Interviewer: The target is an XRE family transcriptional regulator from Actinomycetota.

Target sequence: MASSEHRIVSRLGEVLDERQMTLTELSHATGLTMANLSILKNGHAKAVRFSSLTLICDALKCTPADLLDIAPRR

Starting binder: QFIKRLSDDELLIDTADMTSREFRELINRLFAEWLKRGGTAPNGQIQFVDGKLIYVNFGDKPPPDDIDDNQ

Computed backbone of the complex, before any changes:
Amino acid sequence: MASSEHRIVSRLGEVLDERQMTLTELSHATGLTMANLSILKNGHAKAVRFSSLTLICDALKCTPADLLDIAPRR
Amino acid sequence: QFIKRLSDDELLIDTADMTSREFRELINRLFAEWLKRGGTAPNGQIQFVDGKLIYVNFGDKPPPDDIDDNQ
Repeated sequence: MASSEHRIVSRLGEVLDERQMTLTELSHATGLTMANLSILKNGHAKAVRFSSLTLICDALKCTPADLLDIAPRR
Repeated sequence: QFIKRLSDDELLIDTADMTSREFRELINRLFAEWLKRGGTAPNGQIQFVDGKLIYVNFGDKPPPDDIDDNQ
């Protein structure tokens, strides 16, 4: 069985809920597109720029460690 | 944890046995390092490579492959 999936998970959805902010509102606050934010929120991003993390963390008042985590091995 | 330095600006990090706590400390330290370097490199990024590896570029060097930070 070949696996190409990474173990990095997104906590963006949880932080949005905690801040009572929609993905649309985050898009407006950061200038990042809805499509880009959705891919990050769903855990499908293959990469993330440090500049994007800065924008998101400033808008949500959080740290990069609040947004990204690693799943336990199966 | 296993960090291999590829250059002044590039790291390859083995996350296979990394705990959530270790990862969260790492990711905050990577961000802090990028900021220490000026926080202005538009190509600075973290790539989630093939399951167990993270590639980090703090500088303006383009990645070896196409990057899609929002895919």

Designer: All structures and binding effects here are computed; no binder has been made or tested.

Interviewer: What does Phe23Arg+Lys52Met do?

Designer: Predicted affinity decreases. Phe23, in the binder's first helix, lies against target Ile8, Leu68, Asp69 and Ile70; arginine keeps only Ile70. Met52 reaches target Ala71, but binder Arg24 loses its salt bridge to target Asp69. A charge probably suits this largely hydrophobic patch poorly, though the swaps aren't separated.

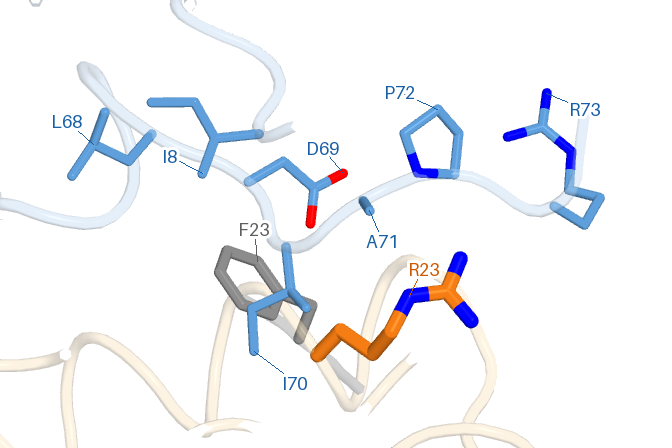
Phe23Arg near target Ile8, Leu68, Asp69 and Ile70, with the old side chain gray, the new orange and target residues blue. Dashes in these pictures mark polar contacts in a single prediction; a bond that most other predictions lack is treated as absent in the text.

Interviewer: And Gly44Glu+Asn57Arg?

Designer: This mutant is a poorer predicted binder. Loop position 44 keeps its backbone hydrogen bond to target Phe50 and adds side-chain contact, while strand position 57 still only grazes that ring. Charges may be unwelcome there, but the contacts give no clear cause.

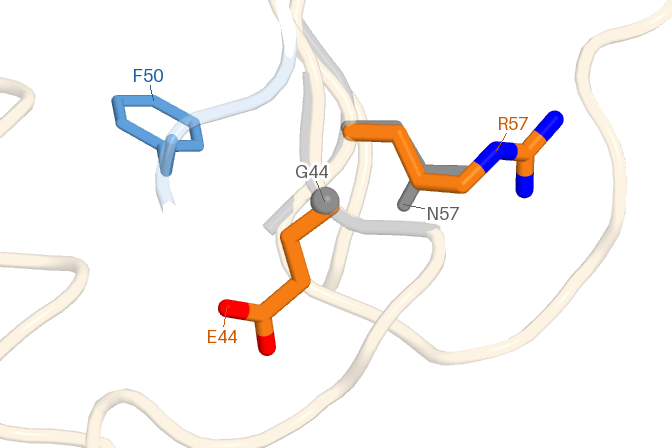
Gly44Glu+Asn57Arg beside target Phe50.

Interviewer: What about Arg24Lys+Gln71Arg?

Designer: Predicted affinity holds steady. Lysine preserves the helix's salt bridge to target Asp69. In the binder's tail, Arg71 leaves target Ile39 and approaches the like-charged target Arg49, with no evident net cost.

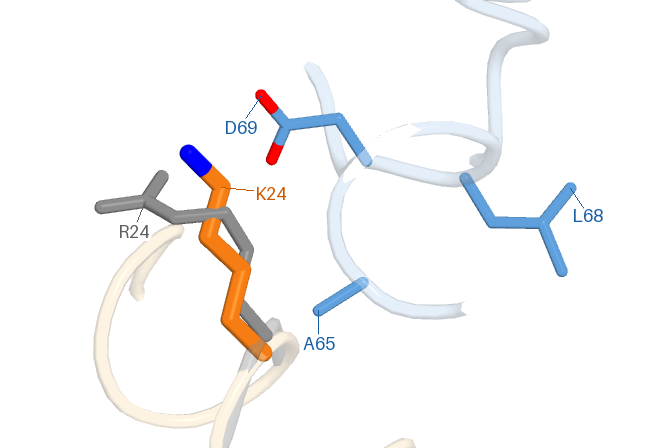
Arg24Lys with target Ala65, Leu68 and Asp69.

Interviewer: How does Asp69Gly+Gln71Arg fare?

Designer: It is computed to be neutral. Both tail positions lose their contacts, including binder Asp69's salt bridge to target Arg49, suggesting that the tail contributes little.

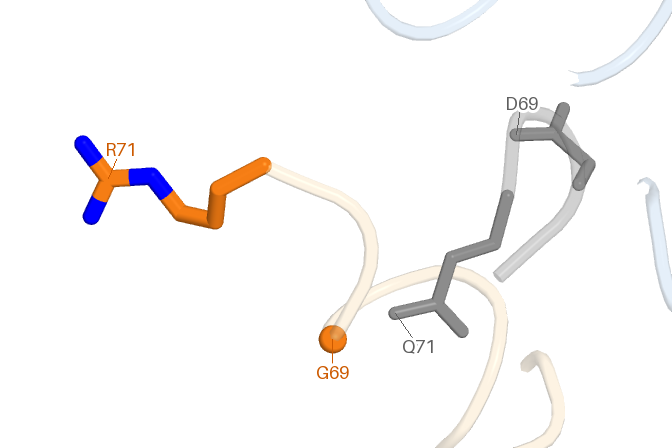
Asp69Gly+Gln71Arg, with the old binder laid onto the new pose and no target residue close enough to draw.

Interviewer: And Asn70Gln+Gln71Arg?

Designer: The prediction hardly moves. These tail residues give up target Asn36 and Ile39 and merely brush target Arg49, so those contacts also look dispensable.

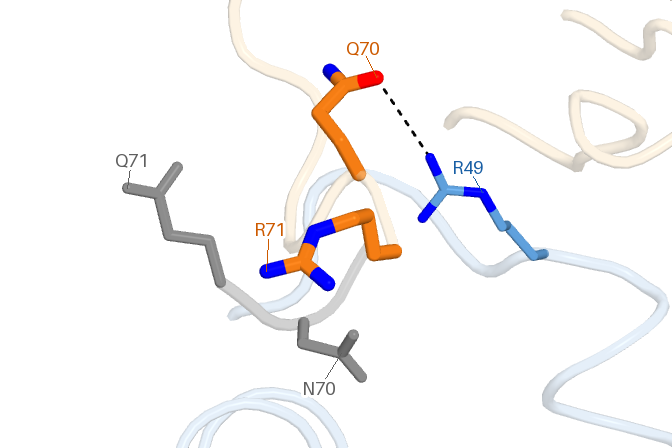
Asn70Gln+Gln71Arg near target Arg49, with the old binder laid onto the new pose.

Interviewer: What comes of Gln47Glu+Lys52Leu?

Designer: Predicted binding matches the parent sequence's. On the binder's interface strand, glutamate rests against target Ala47 as the similarly sized glutamine does. Leu52 makes only glancing contact with target Arg7.

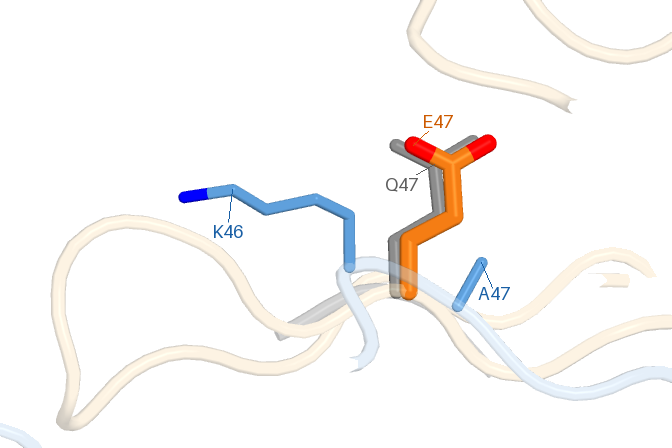
Gln47Glu beside target Lys46 and Ala47.

Interviewer: What about Phe31Asp+Gln47Pro?

Designer: Predicted affinity decreases sharply, and the binder can't be placed reliably. In the parent sequence, helical Phe31 covers target Phe50, Leu53, Thr54 and Pro64. Aspartate would put a charge on that largely nonpolar surface, while proline could distort the binder's strand. Either might be responsible.

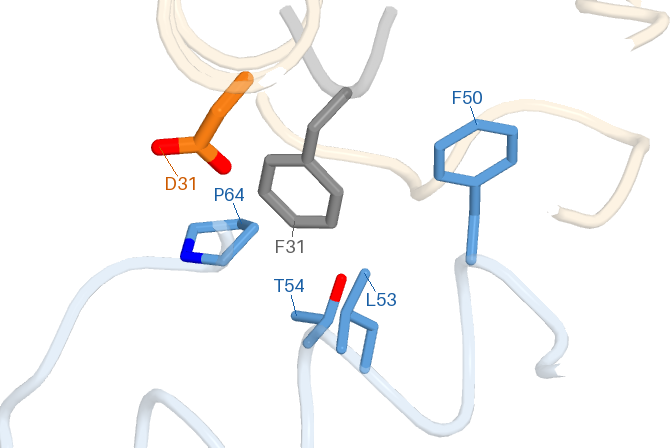
Phe31Asp with target Phe50, Leu53, Thr54 and Pro64.

Interviewer: How about Ile27Leu+Asn28Gln?

Designer: It is an equivalent predicted binder. On the helix, Leu27 keeps target Ala65 and Leu68 but loses Pro64. Gln28 drops asparagine's hydrogen bond to the backbone of target Ala65, and binder Arg24's salt bridge goes too. Retaining hydrophobic cover may matter more than those polar links.

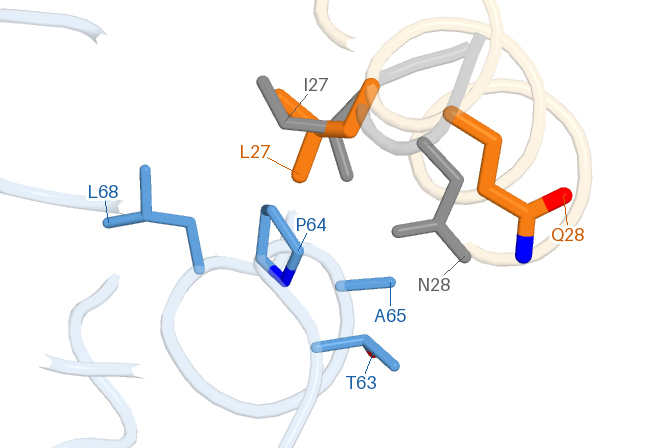
Ile27Leu+Asn28Gln near target Pro64, Ala65 and Leu68.

Interviewer: What happens with Asp17Thr+Gln45Pro?

Designer: The pair is computed to be unfavorable, despite new hydrogen bonds to target Arg7 and Arg73 elsewhere. Loop position 17 stays marginal, while Pro45 loses most of glutamine's contact with target Arg49. Proline may strain the strand beside binder Ile46, which pairs with target Val48.

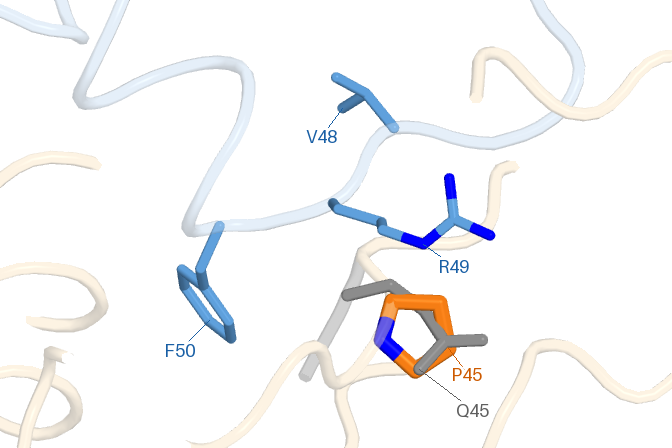
Gln45Pro beside target Val48, Arg49 and Phe50.

Interviewer: And Trp34Tyr+Pro42Glu?

Designer: Predicted affinity increases, and this becomes the parent sequence. On the helix, Tyr34 keeps target Phe50 but releases Ser51. In the loop, Glu42 only skims target Arg49, where proline's backbone made a hydrogen bond. The contacts don't explain the gain; the smaller ring may fit better, or the acid may favor the nearby arginine.

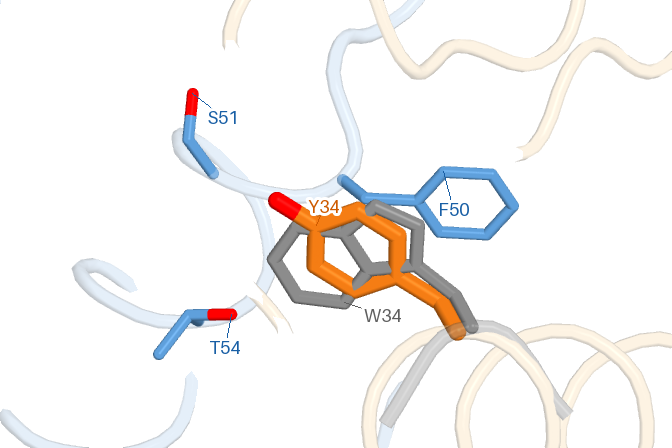
Trp34Tyr with target Phe50, Ser51 and Thr54.

Interviewer: What does Asp50Ser do?

Designer: Predicted binding is essentially unchanged, so the swap isn't kept. This strand aspartate has no lasting target contact, and serine just brushes target His6.

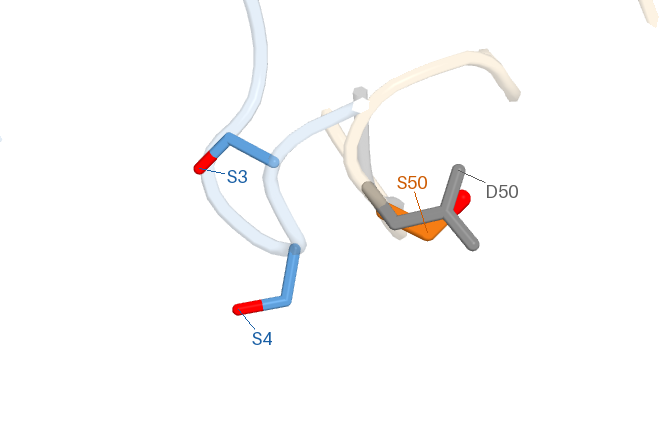
Asp50Ser near target Ser3 and Ser4.

Interviewer: And Tyr34Trp+Asp50Ser?

Designer: That is a poorer predicted binder. Tryptophan regains target Ser51, but binder Ile27 loses target Ala65 and Leu68. Since Asp50Ser alone is neutral, tryptophan is the likely cause, perhaps because its bulk shifts the helix.

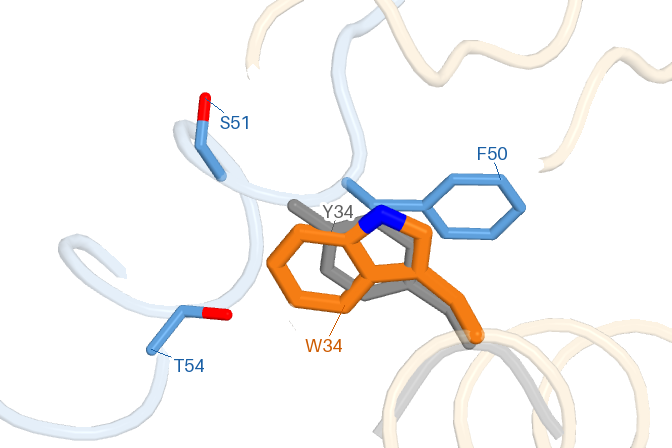
Tyr34Trp with target Phe50, Ser51 and Thr54.

Interviewer: How does Phe23Ile fare?

Designer: It is computed to be unfavorable. Like arginine, isoleucine keeps target Ile70 but loses Ile8, Leu68 and Asp69. Hydrophobicity alone seems insufficient: the broad ring apparently spans a patch that neither replacement covers.

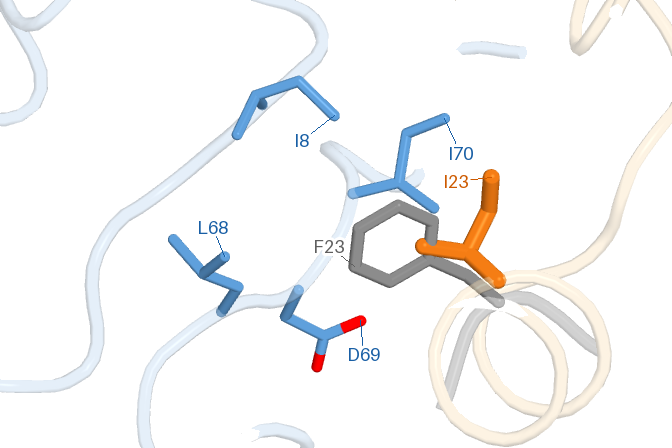
Phe23Ile with target Ile8, Leu68, Asp69 and Ile70.

Interviewer: What about Pro62Glu+Asp66Val?

Designer: This is a better predicted binder, and both swaps join the parent sequence. Neither loop position has steady target contact before or after, so the contacts leave the gain unexplained.

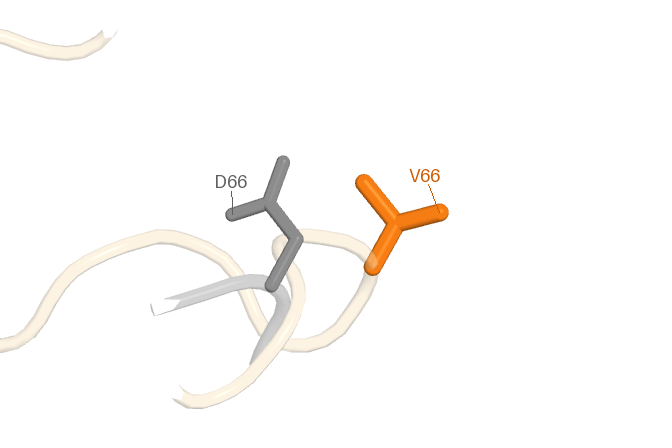
Asp66Val, with the old binder laid onto the new pose and no target residue close enough to draw.

Interviewer: And Gln45Tyr+Gln47Glu?

Designer: Predicted affinity decreases, although these strand positions still touch target Arg49 and Ala47, respectively. Glu47 appeared in a neutral pair earlier, which casts suspicion on tyrosine without proving it responsible.

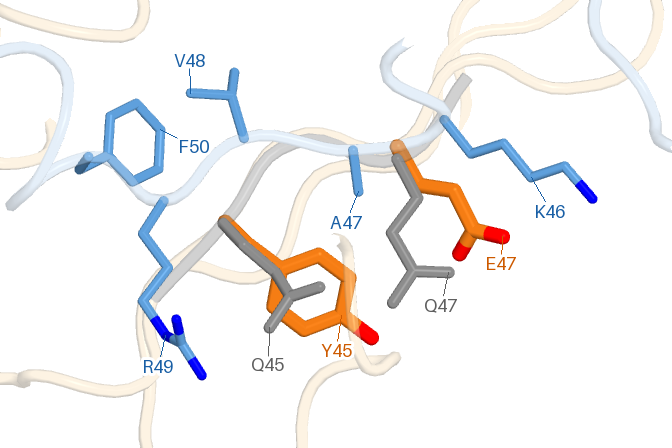
Gln45Tyr+Gln47Glu along target Lys46 through Phe50.

Interviewer: What does Gly51Glu do?

Designer: It is computed to be favorable and is kept. The loop glycine only grazes target Ser4, Glu5 and Arg7. Glutamate's backbone hydrogen-bonds to target Glu5 and Arg7, and the residue lies against Arg7. This probably anchors the loop, outweighing binder Lys52's approach to the like-charged target Arg73.

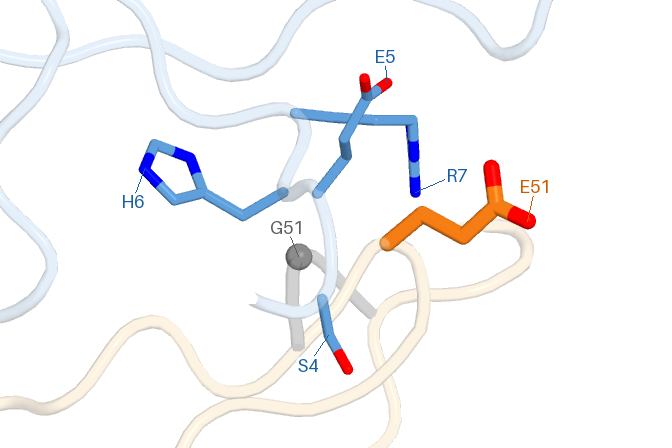
Gly51Glu beside target Ser4, Glu5, His6 and Arg7.

Interviewer: Which design is best overall?

Designer: The one carrying Trp34Tyr+Pro42Glu+Gly51Glu+Pro62Glu+Asp66Val, a far better predicted binder than the start, with a confidently modelled interface.

Final binder: QFIKRLSDDELLIDTADMTSREFRELINRLFAEYLKRGGTAENGQIQFVDEKLIYVNFGDKEPPDVIDDNQ

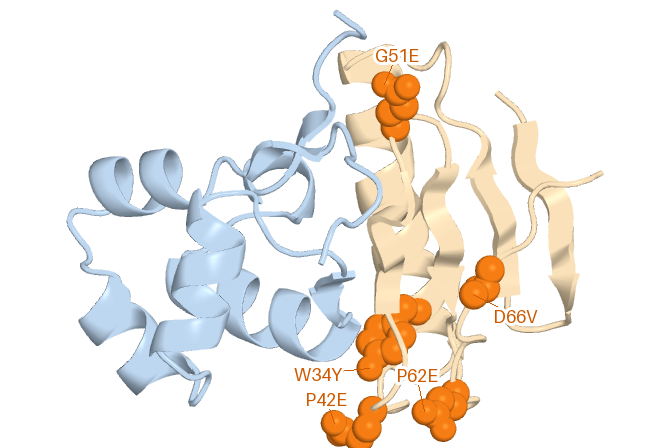
The final complex, with the target pale blue, the binder pale orange and side chains that differ from the start as orange spheres.

Interviewer: So what does this target want?

Designer: The predictions favor a helix with a hydrophobic face: Phe23 across target Ile8, Leu68 and Ile70, an aliphatic residue at 27, Phe31 over target Leu53, Thr54 and Pro64, and tyrosine rather than tryptophan at 34, against target Phe50. Alongside it, the backbones of binder Gly44, Ile46 and Phe48 pair with target Phe50, Val48 and Lys46, while binder Glu51 secures the loop at target Glu5 and Arg7.

They disfavor replacing Phe23 and, less certainly because those swaps come in pairs, charge at binder positions 31 or 44, proline in the interface strand, and tyrosine at 45. The tail's contacts and the salt bridges examined appear to matter little.